Interviewer: The target is thioredoxin, with this sequence: MKFEQPDDIQLDGLAERLDGLEETWGNALEKNLIEMNLDPNLKHSVIFIDNLETRVFCCEECDHWRRVEIRVYNEIADRKMCEDCDENY

The starting binder is this nanobody: QVQLQESGGGLVQAGGSLRLSCAASGGTSDIFYQAWFRQAPGKAREFAAGIDIEDGETDYEDSVKGRFTISRDNAKNTMYLQMNSLKPEDTAVYYCAALSDDDDGDKGGRFVRLYWGKGTQVTVSS

The two are predicted to dock like this:
């Protein structure tokens, strides 16, 4: 699927909006994409997801959006999560 | 939980053909889109071709349009890329990608997850 892609300035701005939020992956993206006048269907774009995930991710354990530098894969839960959540395993 | 395994890469003369395969396993029932990306030496990974699983709609990067054909055997969970009229510029590692629509009922929202294969090398000699 082809979508008009945000540039790096827009991706950085979106990452800044997301970082620190406690919202589900889908809700956070739809709300903030709309507020930035971007296509909310970007959440289904490989290129968009790949570019966003170099900056931020949504922790699958706590629904906090965090910078990727603290992202880990937890083999017990079979999920990506933040380091803080990983410590509880 | 989706695993993707590419195969079919190799060395081929310019003007030749190759057919790449991407076998998907694991939680494959939620895959709704698959694509081929490629990464040439010293360049960023870029989209080459994609296919929507439900309606079979395909899409191609302009430089491969008319030369590459993406297809999928849904019964085998295997995606293919038929590459014809290959050029030295097509030299790259080709990656399979999949989007899965994971329903995480405990969280109330849906995740779209992106999975990558390990890649297969395609080298086109002049």
């Amino acid at each position: 699927m082809k979508f008009e892609q945000p540039d790096d300035i827009q991706l950085d701005g979106l990452a800044e909006r997301l970082d620190g939020l406690e919202e589900t992956w889908g809700n956070a993206l739809e709300k903030n994409l709309i507020e930035m006048n971007l296509d909310p269907n970007l959440k289904h774009s490989v290129i968009f997801i790949d570019n966003l995930e170099t900056r931020v991710f949504c922790c699958e354990e706590c629904d906090h959006w965090r910078r990727v530098e603290i992202r880990v894969y937890n083999e017990i839960a079979d999920r990506k999560m933040c380091e803080d959540c990983d410590e509880n395993y | 939980q989706v695993q993707l395994q590419e195969s079919g890469g190799g060395l081929v003369q310019a003007g030749g053909s190759l057919r790449l395969s991407c076998a998907a396993s694991g939680g494959t029932s939620d895959i709704f889109y698959q694509a081929w990306f490629r990464q040439a030496p010293g360049k960023a990974r870029e989209f080459a071709a994609g296919i929507d699983i439900e309606d079979g709609e395909t899409d191609y990067e302009d430089s491969v349009k008319g030369r590459f054909t993406i297809s999928r055997d849904n019964a085998k969970n295997t995606m293919y890329l038929q590459m014809n009229s290959l050029k030295p510029e097509d030299t790259a590692v080709y990656y399979c990608a999949a989007l899965s629509d994971d329903d995480d009922g405990d969280k109330g929202g849906r995740f779209v997850r992106l999975y990558w294969g390990k890649g297969t090398q395609v080298t086109v000699s002049s």

Where do they meet?

Designer: All structures and binding outcomes here are computed predictions, not measurements. Numbering runs sequentially along each chain, without an antibody scheme.

Binder Y33, F37, L99, L114 and W116 gather around V46, on a target helix that also carries H44, I49 and D50. The binder's long CDR3 loop also reaches target W25, E60 and E61.

Interviewer: The first candidate makes two replacements in the binder's CDR3, R110H and L114Y. Is it an upgrade?

Designer: R110 grazes target W25 and G26, while L114 rests against target V46, I49 and D50. The prediction is a large downgrade, with no reliable placement of the binder. Tyrosine may be too bulky against the helix.

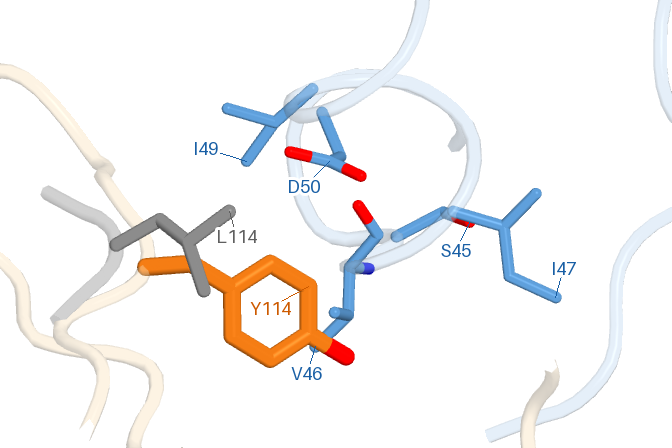
L114Y overlaid on the earlier pose near target V46, I49 and D50, with the old side chain gray, the new one orange and target residues blue. Dashes in these pictures mark polar contacts in a single prediction; a bond that most other predictions lack is treated as absent in the text.

Interviewer: True or false: the V112T, L114P variant binds less tightly than the current lead.

Designer: V112 leans on target W25, and L114 on the helix. True, predicted binding is far weaker, and no clear arrangement emerges. Threonine adds polarity and proline constrains the backbone, so either could disturb the loop.

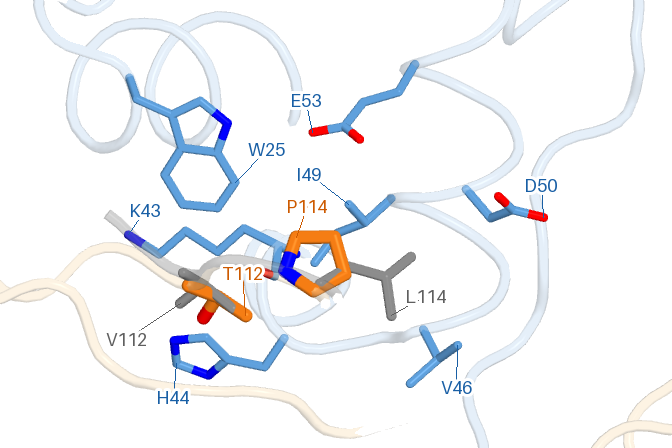
V112T and L114P overlaid on the earlier pose near target W25, V46 and I49.

Interviewer: Does L99T with L114K retain, exceed or fall short of the current lead's binding?

Designer: Both CDR3 leucines touch target V46, and L99 also meets target H44. It falls far short in the prediction, without a dependable pose. Polar replacements probably cover this hydrophobic patch poorly.

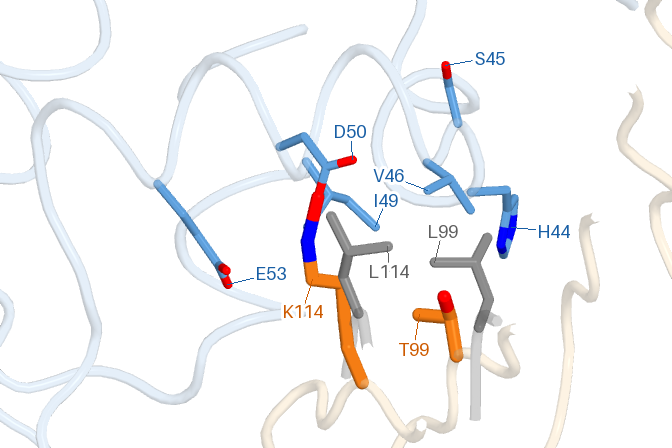
L99T and L114K beside target H44, V46 and I49.

Interviewer: Is the L99Y, F111H variant a stronger or weaker binder?

Designer: L99 contacts target H44 and V46, while F111, also in CDR3, lies against target W25 and E60. Much weaker, as modelled, and its position is uncertain. Tyrosine may crowd the helix, and histidine offers a less hydrophobic ring.

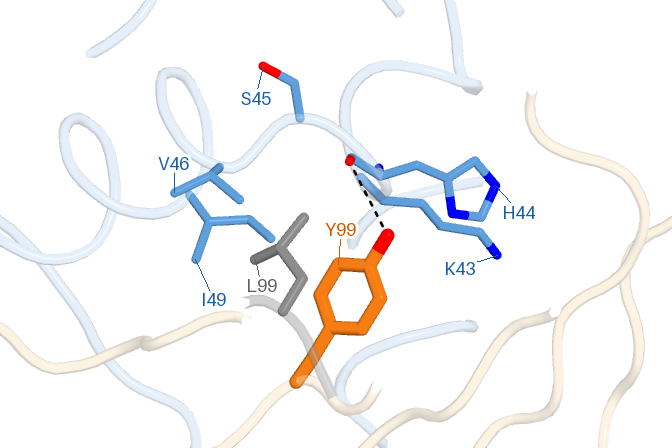
L99Y beside target H44, S45 and V46.

Interviewer: Is binding preserved with D52E and R110T?

Designer: D52, in CDR2, only brushes target M1, as R110 does target W25 and G26. Predicted binding is preserved and greatly improved, making this the current lead. E52 still just brushes M1, but T110 forms a backbone-to-backbone hydrogen bond with target G26. Branched threonine may favor a loop shape that allows this, though neither replacement is isolated.

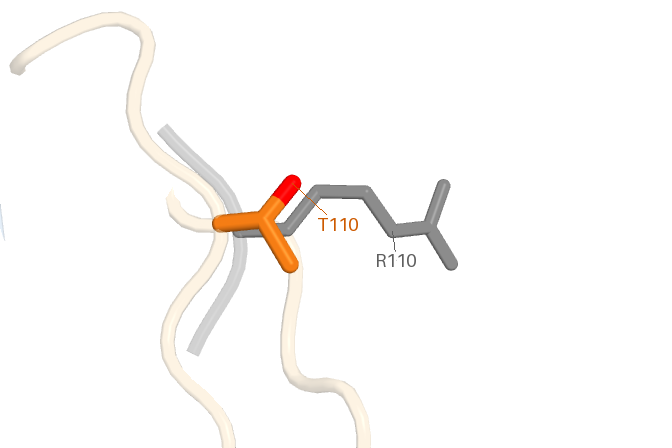
R110T, with no target residue close enough to be drawn.

Interviewer: What's the binding verdict on Y33H with L114Y?

Designer: Y33, in CDR1, shares target V46 with L114. Unfavorable: much weaker computed binding, with no trustworthy pose. Tyrosine at 114 is again a suspect, though histidine may contribute.

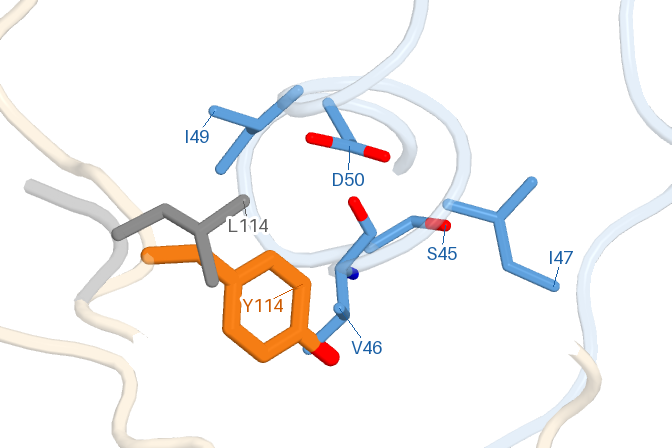
L114Y overlaid on the earlier pose near target V46, I49 and D50.

Interviewer: Is D59P with D104R an upgrade?

Designer: D59, in CDR2, hydrogen-bonds to the backbone of target M1, and D104, in CDR3, skims target R79. No, a predicted downgrade. R104 gains a salt bridge to target D63 and a hydrogen bond to target E60's backbone, but P59 hardly reaches M1. The lost bond or proline's rigidity may outweigh those gains.

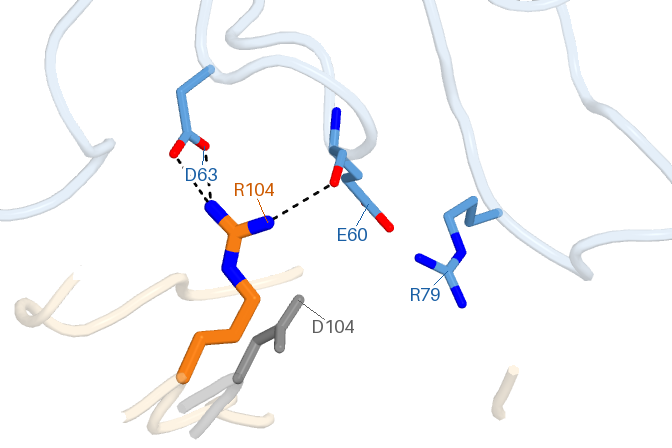
D104R beside target E60, D63 and R79.

Interviewer: True or false: G109R with R113Q binds less tightly.

Designer: In CDR3, G109 grazes target T24 and R113 forms a salt bridge with target E60. True, far less tightly by prediction, with no settled placement. Glutamine lacks the charge for that bridge, and the loop may need glycine's flexibility.

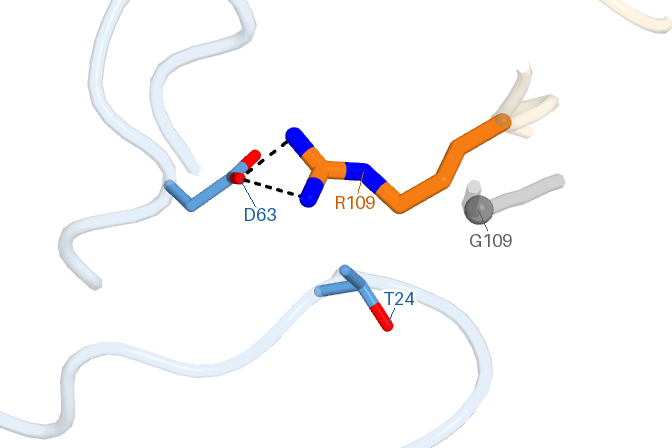
G109R beside target T24 and D63.

Interviewer: Does A97Y with L114H retain, exceed or fall short of the current lead's binding?

Designer: A97, at the base of CDR3, scarcely meets target V46, which L114 covers. It is predicted to fall far short. H114 keeps leucine's contacts and hydrogen-bonds to target D50, while Y97 brushes target V46 and I49. However, the binder sits differently, perhaps displaced by the added bulk.

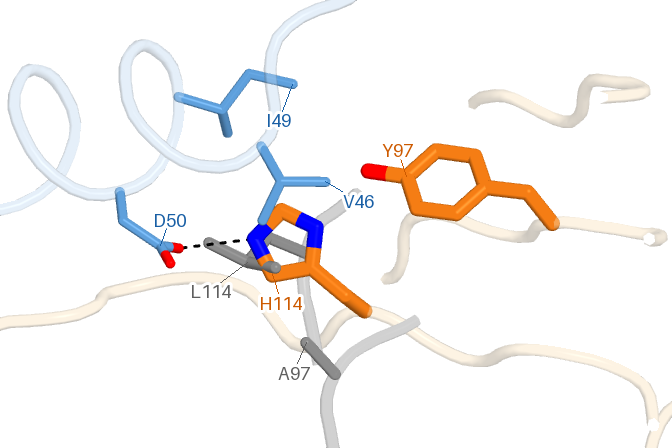
A97Y and L114H beside target V46, I49 and D50.

Interviewer: Is F111L with L114V stronger or weaker?

Designer: In the current lead, F111 contacts target W25, C58 and E60, and L114 lies along the helix. Much weaker, the prediction says, leaving the pose unresolved. Both replacements are hydrophobic but smaller, suggesting that size and shape matter too.

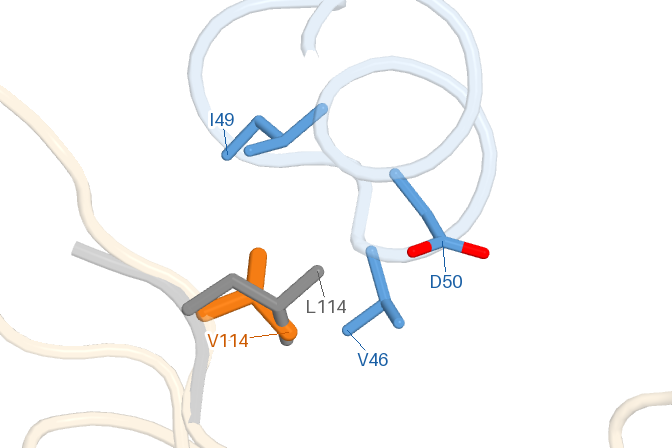
L114V overlaid on the earlier pose near target V46, I49 and D50.

Interviewer: Is binding preserved with A97L and R113Y?

Designer: A97 lightly touches target V46, and R113 pairs with target E60. No, expected binding is sharply reduced, with no convincing arrangement. Losing the positive charge is again plausible as a cause, as is crowding at 97.

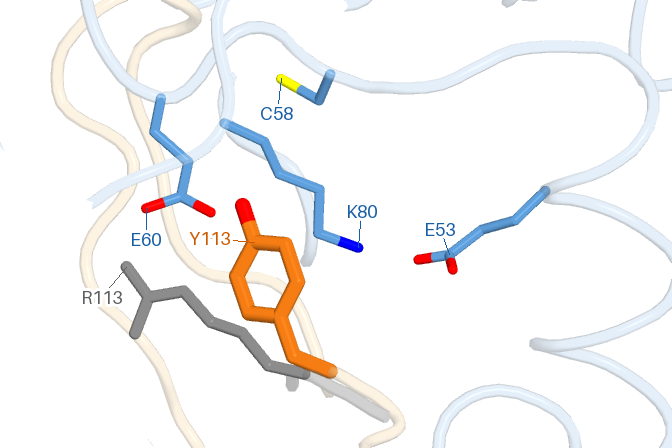
R113Y overlaid on the earlier pose near target E53, E60 and K80.

Interviewer: What's the verdict on L99A with V112A?

Designer: L99 sits against target H44 and V46, and V112 against target W25 and I49. Unfavorable: far weaker predicted binding. The binder shifts, leaving A99 only grazing V46, while A112 meets target H44 and makes a backbone hydrogen bond with target K43. T110 trades its bond to target G26 for one to K43. The alanines probably fill too little space to hold the original position.

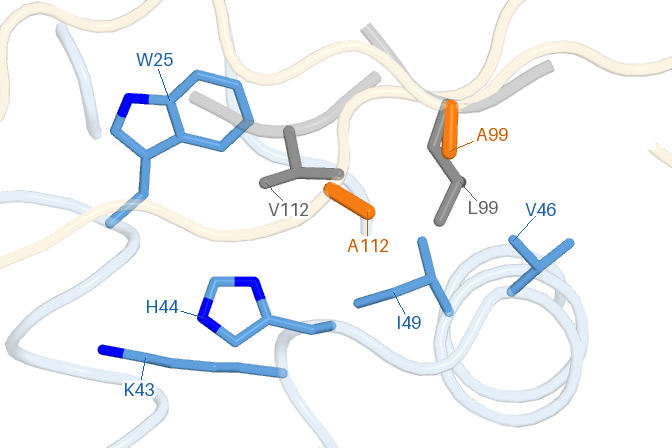
L99A and V112A beside target W25, K43, H44 and V46.

Interviewer: Is D59S with F111S an upgrade?

Designer: D59 bonds to target M1's backbone, and F111 spans target W25, C58 and E60. No, a severe computed downgrade, without a reliable pose. Serine at 111 presumably cannot replace the ring's broad surface.

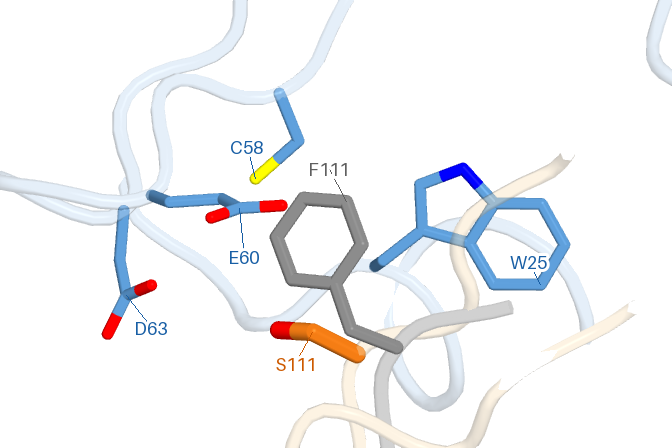
F111S beside target W25, C58 and E60.

Interviewer: True or false: D30S with F111I binds less tightly.

Designer: D30, in CDR1, has no consistent target contact, while F111 has those same partners. True, modelled binding is weaker. I111 keeps only target W25, and T110 loses its bond to target G26. Isoleucine seems to lack the ring's reach.

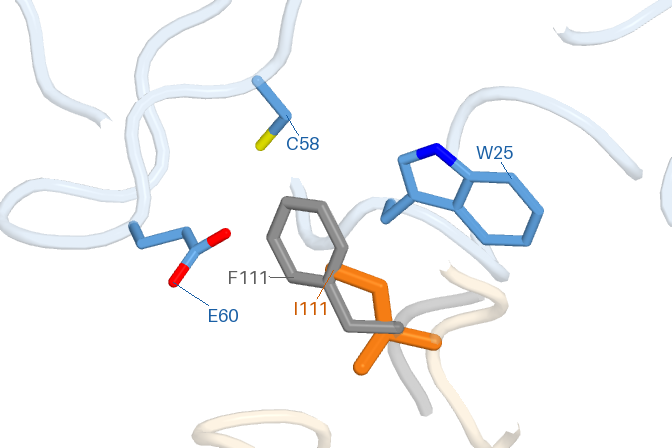
F111I beside target W25, C58 and E60.

Interviewer: Does Y33Q with D102W retain, exceed or fall short of the current lead's binding?

Designer: Y33 rests on target V46, and D102, in CDR3, makes no lasting contact. It exceeds it in the prediction and becomes the current lead. Q33 touches target M1 and V46 and hydrogen-bonds to the backbone of target H44 and V46. W102 lies against target E60, although T110's bond to target G26 disappears. Glutamine's amide may suit the exposed backbone, while tryptophan adds surface and removes a negative charge near an acidic patch. Either could drive the gain.

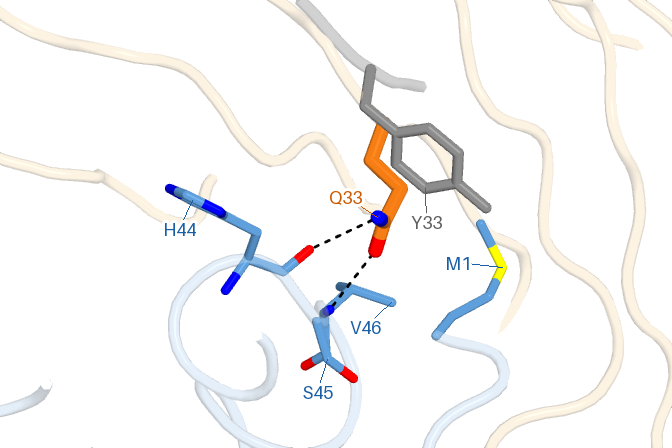
Y33Q beside target M1, H44 and V46.

Interviewer: Is G50A with F111L stronger or weaker?

Designer: G50, in CDR2, skims target M1, and F111 still spans target W25, C58 and E60. Much weaker, as predicted. L111 keeps only W25, A50 grazes target V46, and binder F47 loses target M1. The missing ring probably hurts, and the added methyl may disturb nearby packing.

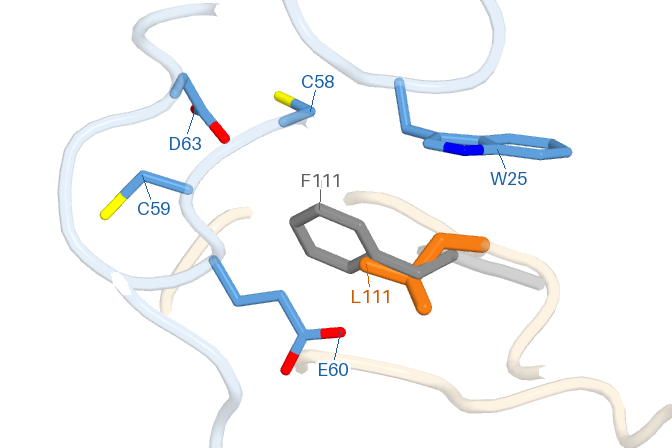
F111L beside target W25, C58 and E60.

Interviewer: Is binding preserved with F111I and V112I?

Designer: Both original residues press against target W25. No, computed binding is reduced. I112 contacts target W25 and K43, but I111 hardly reaches W25, and binder D104 loses a salt bridge to target R79. A larger neighbor apparently cannot make up for the ring.

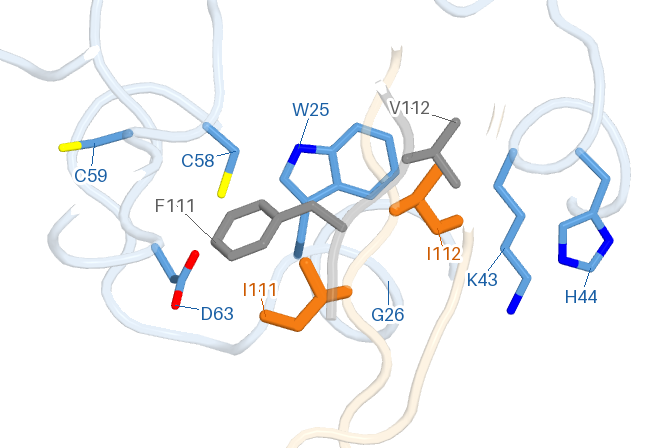
F111I and V112I beside target W25, K43 and C58.

Interviewer: What's the verdict on W102D with T110R, which restores two starting residues?

Designer: W102 lies on target E60, and T110 now just brushes target W25. Unfavorable: weaker predicted binding. D102 finds no steady partner, R110 skims target W25 and G26, and binder D104 and K107 lose their hold on target R79. This suggests that W102, T110 or both help organize CDR3.

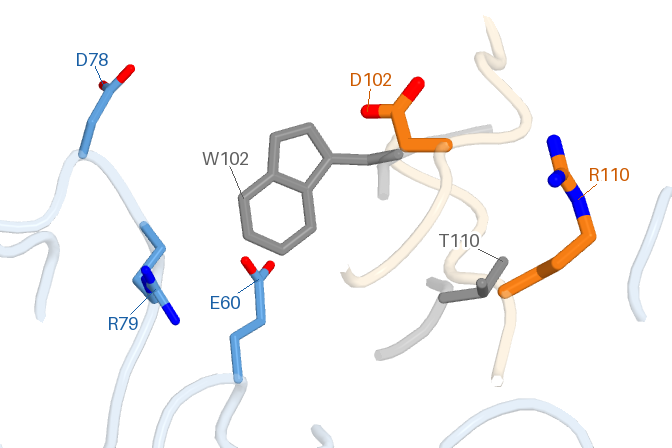
W102D and T110R with target E60, D78 and R79.

Interviewer: Is Q33N with D59I an upgrade?

Designer: Q33 bonds to the backbone of target H44 and V46, and D59 now rests against target M1 and K2. No, a predicted downgrade. N33 keeps only the H44 bond, and I59 only the K2 contact. Asparagine may be too short to reach both backbone sites, though isoleucine could share the blame.

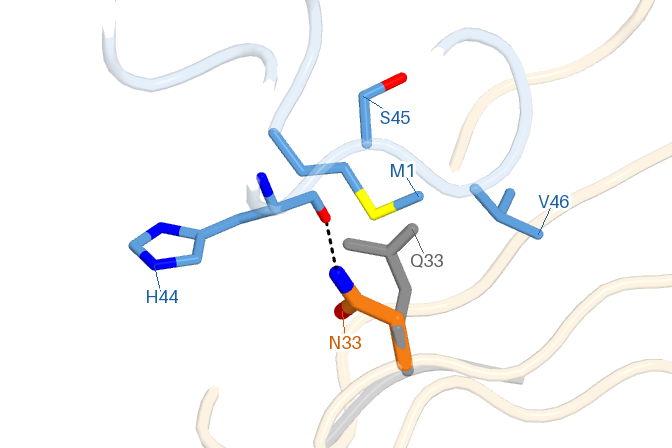
Q33N beside target M1, H44 and V46.

Interviewer: Which candidate is best overall?

Designer: The one carrying Y33Q, D52E, D102W and R110T, with a confidently modelled interface and far better predicted binding than the start. Its sequence is: QVQLQESGGGLVQAGGSLRLSCAASGGTSDIFQQAWFRQAPGKAREFAAGIEIEDGETDYEDSVKGRFTISRDNAKNTMYLQMNSLKPEDTAVYYCAALSDWDDGDKGGTFVRLYWGKGTQVTVSS

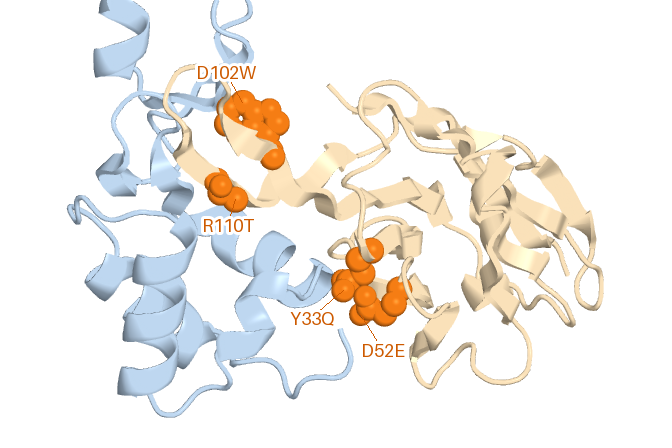
The final complex, with the target pale blue, the binder pale orange and side chains that differ from the start as orange spheres.

Interviewer: What does this target want from a binder?

Designer: The predictions favor leucines at binder 99 and 114 against the target helix around V46 and I49, with phenylalanine at 111 and valine at 112 against target W25. They favor arginine at 113 for target E60 and D78, and glutamine at 33 to reach the helix backbone. Tryptophan at 102, threonine at 110 and glutamate at 52 accompany the gains, though contacts explain little about 52. Because the replacements come in pairs, each individual preference is an inference.

The predictions disfavor shrinking the hydrophobic anchors, making them polar, crowding the helix with rings or removing the charge at 113. A new hydrogen bond or salt bridge does not rescue predicted binding in candidates that also disturb the existing fit.